# Minibinder design review: a DUF6934 family protein

The target was a DUF6934 family protein from Chitinophagaceae.

Target sequence: MSNLYHRYDITETSDEVSTNFLFFSKGGNEEEEVPKIIQFTYIRDYKNTPVYNLGFGDFDMNTGFINDEAMSDNGDVYRVFNTVLSTVPFFFEKYPNAALLVRGSDGRTEYEFNCKQNCKRKCIDLCHNFNRRMRLYCNYVSRKHGLLRVDYQFLGGYANDIGWFDFTEFDPGSLYECIIVSGKSLNLIYEAR

Starting binder sequence: SEEKKQKIKKTLRRALKGLPDVTPSQAFIILVVASVYIRLSKGDKELHSLYIQFFEARYEKNKGLFTEEEKEELLGLYREAVNA

Backbone model:
């Protein structure tokens, strides 16, 4: 009913370079709980603003690493997505003057190439699994743009040839390779638009 | 499945022979995850015992990395999982 998109409970832990949130994705049979991690990690300064990456994926208990290339889920994609979204306010409480870079591994050119090499489906134009996470992120920001713009600003980005992104103001309805979100007081784009 | 359970048991036995080094945050998360699997494995005595051994070995290796509050939280999760 109204709780179809309810979020999972999260456990927070941090070290010097990352803030992590753990939850368990519970499919219909509750016996299979998949540990998932949301990790915010500093990656660089950009226009005098520290930028953190939002990493997300399955947690490997044996290695302690995150696998962000997983394609399957427990059929709870929107509950998982809502859980990921719920961590963003905690990030900005901790790092109010930072920007957050959001991208899925499945939306990068490298991922598209690897997906086509290993894809069992006949993908003529685009890999069937390409941009799945970024489509969720972009659609959410587009749908809630008027509300989110009260507290945040959004830039959409496409990979460039020097290993970063070219950003523009987020245009609702567009699909981007990444999104930067920050508080409204930060200026991450020159007023060339 | 029984095939999946045997695979997990083999992996746990191997891990108990040598736990890799991890960061403090990774260690904490590993132990929280292990506590959940202790609870979920009660239906298979061998698997349950292996998860308990895994938690204890990982905790012993990494407990020097945790604050007192973190130790209290992890040991509380452990006790709840074992006694549930």
């Amino acid at each position: 009913m109204s709780n179809l998109y309810h979020r999972y409970d999260i456990t927070e832990t941090s070290d010097e370079v990352s803030t992590n949130f753990l939850f368990f994705s519970k499919g219909g049979n509750e016996e299979e709980e998949v540990p998932k991690i949301i990790q915010f990690t500093y990656i660089r300064d950009y226009k005098n603003t520290p930028v953190y990456n939002l990493g997300f994926g399955d947690f490997d208990m044996n290695t302690g690493f995150i696998n962000d290339e997983a394609m399957s889920d427990n059929g709870d994609v929107y509950r998982v997505f809502n859980t990921v979204l719920s961590t963003v306010p905690f990030f900005f409480e901790k790092y109010p003057n930072a920007a957050l870079l959001v991208r899925g591994s499945d939306g990068r050119t490298e991922y598209e190439f690897n997906c086509k090499q290993n894809c069992k489906r006949k993908c003529i134009d685009l890999c069937h699994n390409f941009n799945r996470r970024m489509r969720l992120y972009c659609n959410y920001v587009s749908r809630k743009h008027g509300l989110l713009r009260v507290d945040y600003q959004f830039l959409g980005g496409y990979a460039n040839d020097i290993g970063w992104f070219d950003f523009t103001e987020f245009d609702p309805g567009s699909l981007y390779e990444c999104i930067i979100v920050s508080g409204k007081s930060l200026n991450l784009i020159y007023e060339a638009r | 499945s029984e095939e999946k359970k045997q695979k997990i048991k083999k992996t746990l036995r191997r891990a108990l022979k040598g736990l890799p080094d991890v960061t403090p945050s990774q260690a904490f998360i590993i132990l929280v995850v292990a506590s959940v699997y202790i609870r979920l494995s009660k239906g298979d005595k061998e698997l349950h015992s292996l998860y308990i051994q895994f938690f204890e070995a990982r905790y012993e290796k990494n407990k020097g990395l945790f604050t007192e509050e973190e130790k209290e939280e992890l040991l509380g999760l452990y006790r709840e999982a074992v006694n549930a």

All structures and binding effects described here were computed, not measured.

## Helix 2 and the target strands

Trial 1 introduced S25N and Q26Y into the starting binder, the first parent, and was predicted to harm binding. S25 had hydrogen-bonded to target D15, and Q26 to the backbone of target G64. The larger side chains may have disrupted these bonds, but the variant could not be placed reliably enough to tell. The parent was kept.

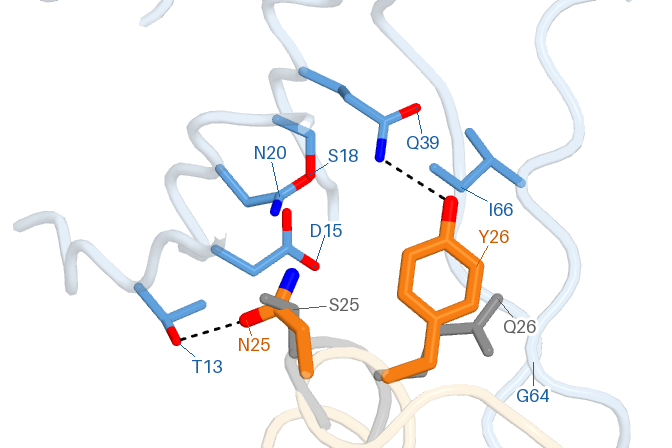
S25N and Q26Y near target D15 and G64, with old side chains gray, new ones orange and target residues blue. In every panel, a dashed line is a polar contact in that particular model; a bond that most other predictions lack is treated as absent in the text.

Under F28L and Y37L in trial 2, predicted affinity moved downward, and both were dropped. Binder position 28 lost its packing on target T13. L37 touched target F24 and M61, but gave up the tyrosine's contact with target P35 and its hydrogen bond to the target E33 backbone. Either missing ring could have been responsible.

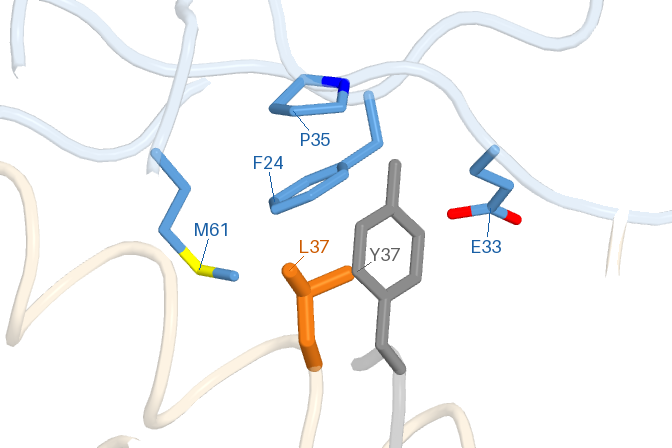
Y37L among target F24, E33, P35 and M61.

The V36R and Y37F variant of trial 3 was a better predicted binder than the parent and replaced it. R36 still lay against target F24 and added a salt bridge to target E33, despite the nearby positive charge of target K26. F37 kept the contact with target P35 without the hydroxyl's hydrogen bond. Arginine plausibly suited this spot because its aliphatic stem can cover a ring while its tip reaches an acid.

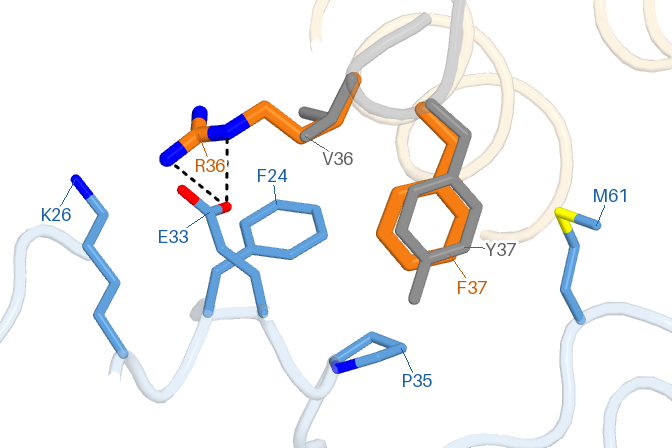
V36R and Y37F with target F24, K26, E33 and P35.

In trial 4, V33F with F37M was modelled as harmful to binding and was not kept. F33 met the same target residues as valine had (L22, F24, P35, F59 and M61), so its bulk brought no new partner. M37 left target P35 for F24, and binder Y51 lost target M61. Crowding of this hydrophobic patch was one possible cause.

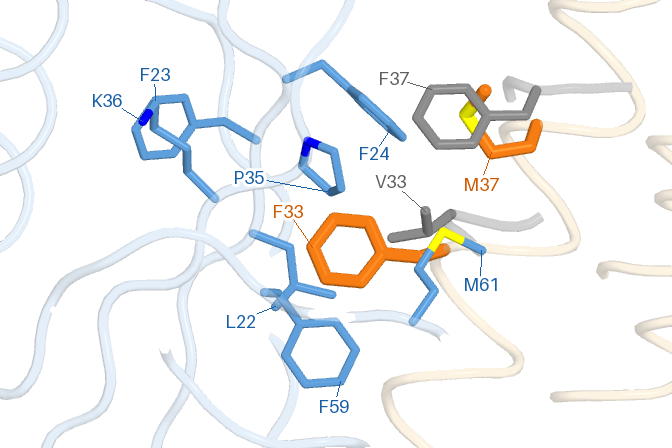
V33F and F37M with target L22, F24, P35, F59 and M61.

With I29F and R36E in trial 5, computed affinity stayed about level, and the parent remained. F29 spread farther across the target strands, adding contacts that included T11, F21 and L22. E36 put a negative charge beside target E33, which formed a salt bridge with binder R39 instead. The wider packing or the replacement bridge may have offset the repulsion.

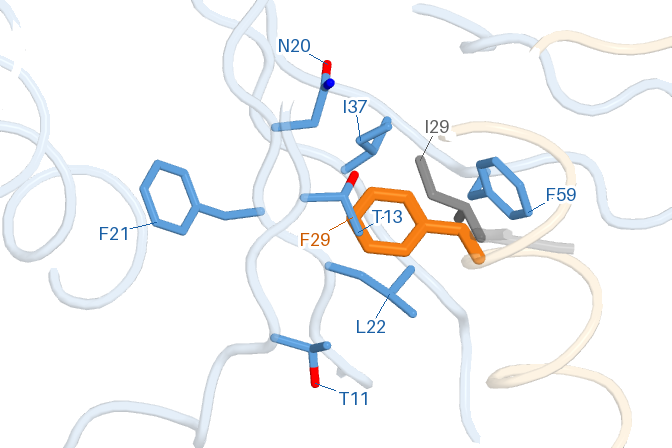
I29F with target T11, T13, N20, F21 and L22.

Trial 6, Q26L with I29Y, gave a far worse predicted binder than the parent and was discarded. L26 touched target F59 but could not reproduce the glutamine's hydrogen bond to target G64. Y29 bonded to the backbone of target T11 and T13 while losing target I37. The new bonds apparently did not repay these losses or the cost of drawing a hydroxyl out of water.

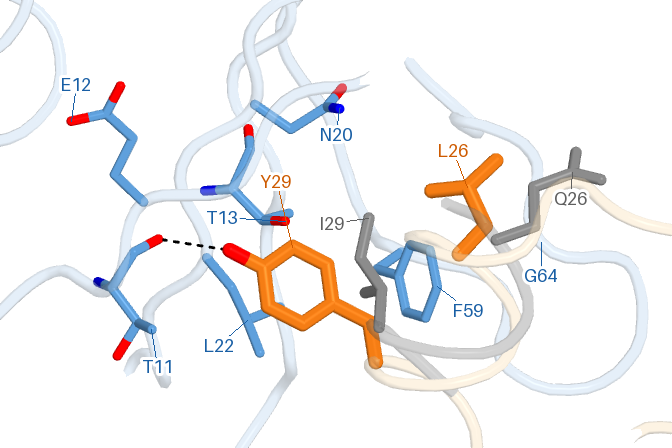
Q26L and I29Y near target T11, T13, F59 and G64.

## Around the target loop at M61 to T63

For predicted binding, A15W with L74I in trial 7 was beneficial, and this variant became the parent. On helix 1, A15 had only grazed target N62, whereas W15 rested against both M61 and N62. Binder P20 and V22 also gained contacts with target N62 and T63, respectively. Binder position 74 made no lasting target contact in either form, so tryptophan was the likelier contributor, although it was not tested alone.

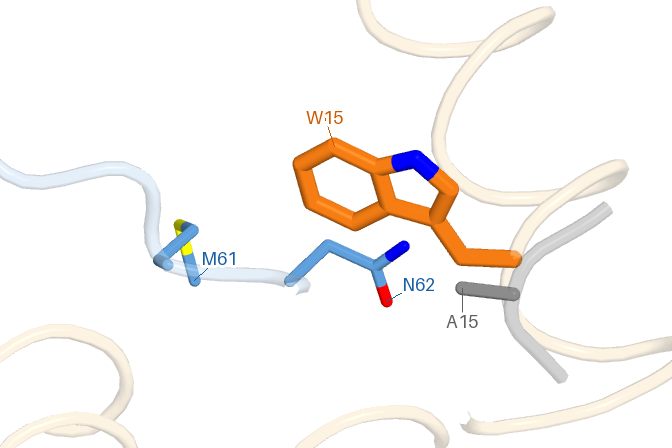
A15W beside target M61 and N62.

Under I30L and F37L in trial 8, modelled affinity fell sharply, and neither was retained. L30 kept target F59 and M61 but lost G64, and L37 came away from target P35 and M61. The binder shifted, breaking its K4 salt bridge to target E32 and the new P20 and V22 contacts. Shape seemed to matter here, since both substitutions preserved hydrophobic character.

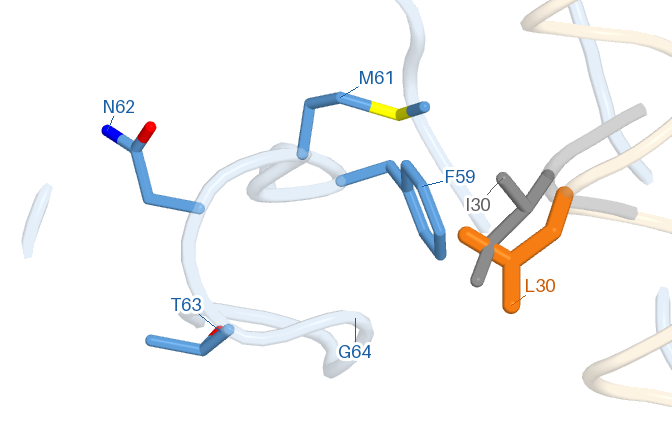
I30L with target F59, M61 and G64.

## Binder position 29 and the loop before helix 2

In trial 9, the I29L and S49E variant was predicted to bind better than the parent and was carried forward. L29 kept target T13 and F59 and exchanged I37 for N20 and L22, while binder S25 lost its hydrogen bond to target D15. Binder position 49 had no stable target contact before or after. Leucine, branching farther from the backbone, may have fitted the strands better, though an indirect effect of E49 remained possible.

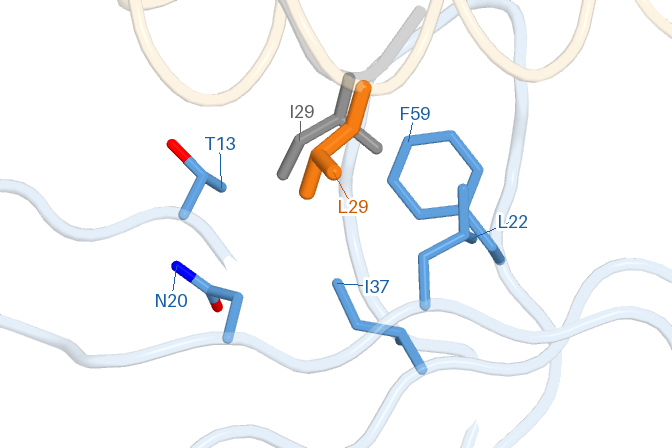
I29L among target T13, N20, L22, I37 and F59.

Trial 10 paired L29P with R36Y, which was computed to harm binding and was set aside. Of the leucine's partners, P29 retained only target F59, and proline also tends to distort a helix. Y36 stayed on target F24 but had no charge to pair with E33. Either change could have accounted for the decline.

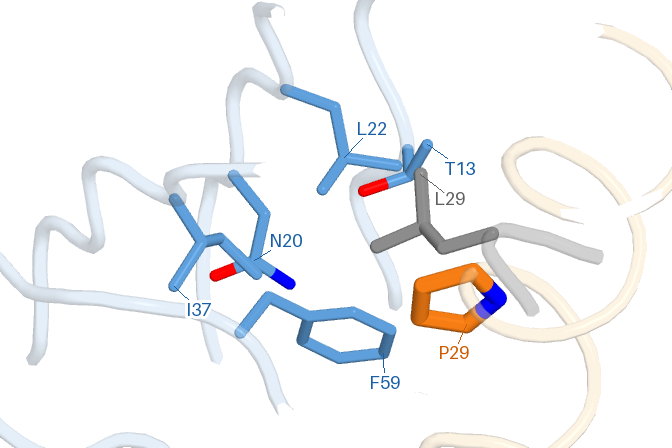
L29P with target T13, N20, L22 and F59.

Under G18N and T23R in trial 11, predicted affinity hardly moved, so the parent stood. N18, like the glycine, made no persistent target contact. R23 formed a salt bridge with target D15 and touched V17, and binder S25 regained its hydrogen bond to target D15. The contacts did not explain why these additions brought no benefit.

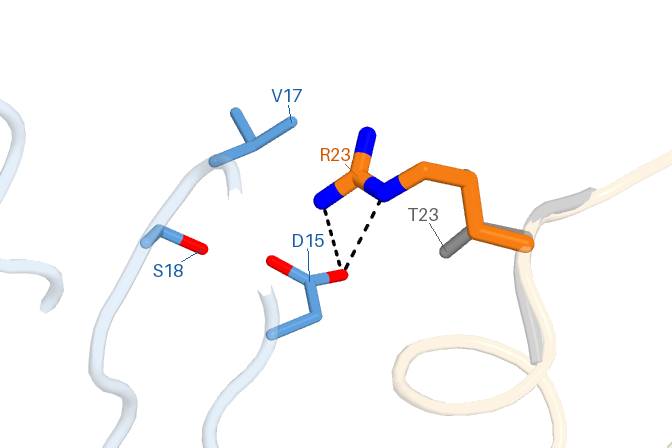
T23R near target D15, V17 and S18.

The L29R and F37L variant of trial 12 was modelled as a far worse binder than the parent and was dropped. R29 kept the leucine's partners, hydrogen-bonded to the target T13 backbone and formed a salt bridge with target D15. L37 traded target P35 for F24. Partly burying a charge beside target L22 and F59 may have been costly, as may removing the binder's ring from target P35.

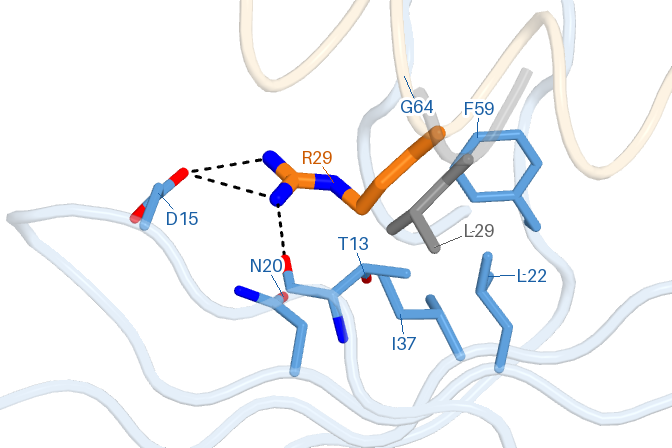
L29R with target T13, D15, L22 and F59.

## Helix 2 near target L22, F24 and E33

For binding to the target, A34L with R36V in trial 13 was predicted to be very harmful, leaving the parent in place. L34 only brushed target M61, as alanine had, and binder F54 lost its contact there. V36 retained target F24 without the salt bridge to E33. Besides that loss, the larger residue at binder position 34 may have disturbed helix 3.

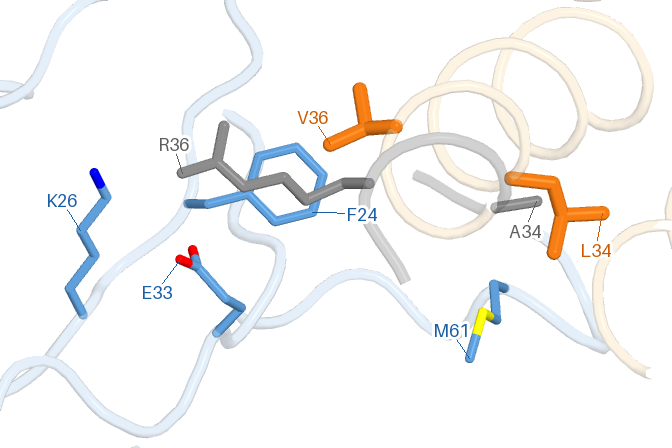
A34L and R36V with target F24, K26, E33 and M61.

With V32M and V33F in trial 14, expected affinity moved downward, and neither was adopted. M32 reached target T13 as well as L22, while binder L29 lost target T13. F33 again found no partner beyond those of valine. Its presence in another unfavorable pair suggested limited room at that position, without proving it.

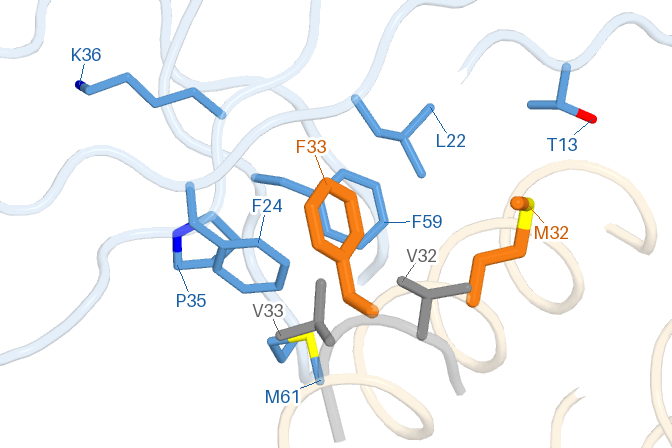
V32M and V33F with target T13, L22, F24 and F59.

Trial 15, L29F with R36V, produced a worse predicted binder than the parent and was not kept. F29 made the same broad contacts as in trial 5, and V36 forfeited the salt bridge to target E33. This time binder R39 supplied no replacement bridge, which might explain the different outcome, although the parent also differed.

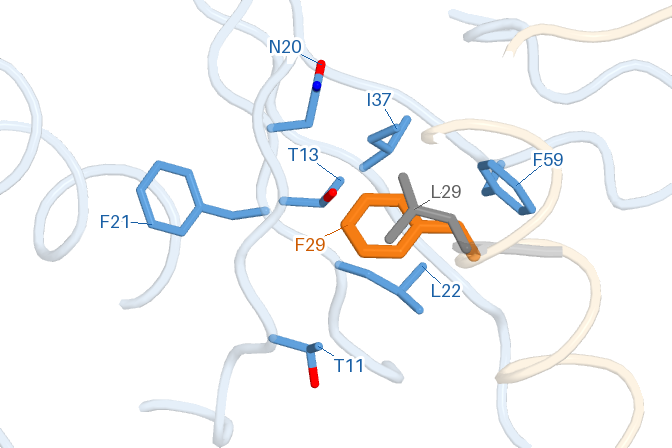
L29F among target T11, T13, F21, L22, I37 and F59.

In trial 16, R36L with L40Q was detrimental to modelled binding and was discarded. Both new side chains settled on target F24, leaving target E33 without the arginine's salt bridge or the packing from L40. Binder L29 also slipped off target T13 and L22. More contact with target F24 apparently could not make up for these losses.

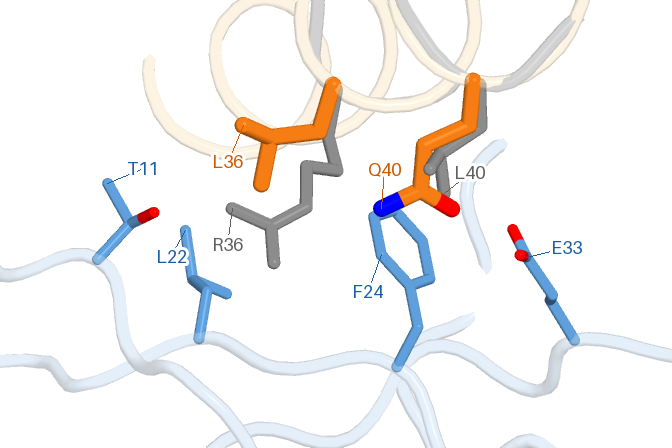
R36L and L40Q near target F24 and E33, with the old binder laid onto the new pose.

## The binder loop and the start of helix 2

Under P20L and S25N in trial 17, predicted affinity dropped steeply, and the parent was retained. P20 had rested on target N62 and T63, which L20 scarcely reached. Binder W15 lost target M61, and binder V22 lost target T63. N25 gained hydrogen bonds to target T13 and D15. Losing proline's rigidity may have loosened the binder loop, but S25N had also been part of the unfavorable pair in trial 1.

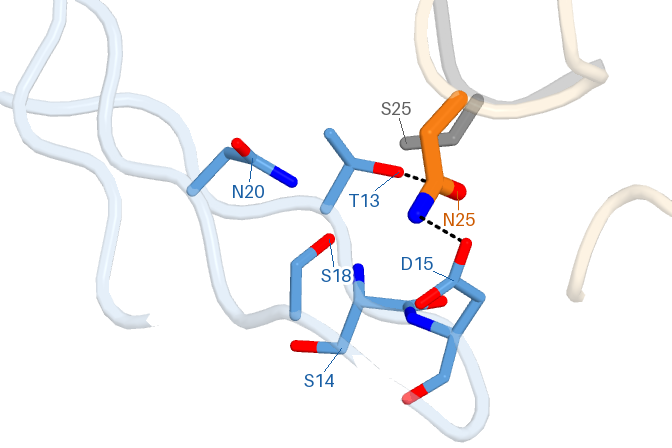
S25N near target T13, S14 and D15.

## The whole interface

The best design came from trial 9 and carried A15W, I29L, V36R, Y37F, S49E and L74I. It was predicted to bind far better than the starting design, and its interface was modelled with confidence.

Final binder sequence: SEEKKQKIKKTLRRWLKGLPDVTPSQAFLILVVASRFIRLSKGDKELHELYIQFFEARYEKNKGLFTEEEKEEILGLYREAVNA

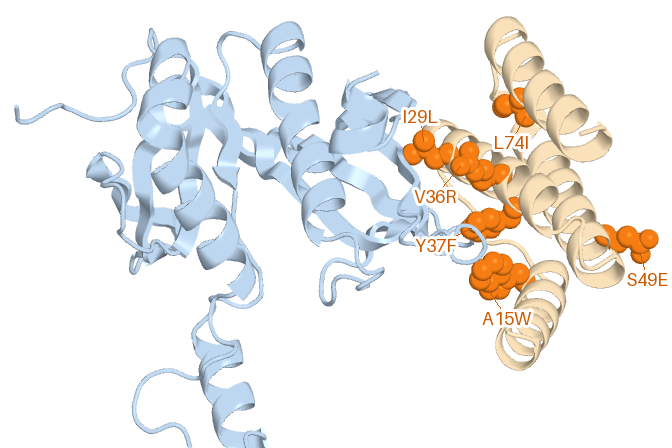
The final complex, with the target pale blue, the binder pale orange and side chains that differ from the start as orange spheres.

Because substitutions came in pairs, preferences at single positions remained inferences. The predictions favored a hydrophobic face on binder helix 2, with L29, I30, V32 and a compact V33 covering the target patch around L22, F24, F59 and M61. They also favored an aromatic ring at binder position 37 against target P35, and arginine at 36 to lie on target F24 and pair with E33. At the edge, the favored binder held the target M61 to T63 loop with a large W15, a rigid P20 and V22, and kept Q26 hydrogen-bonded to the target G64 backbone.

The predictions disfavored variants with proline, arginine or tyrosine at binder position 29, leucine at 30, added bulk at 32 to 34, an uncharged residue at 36, leucine or methionine at 37, or the tested replacements of P20, S25 and Q26. Variants with extra polar contacts to target D15 brought no predicted gain.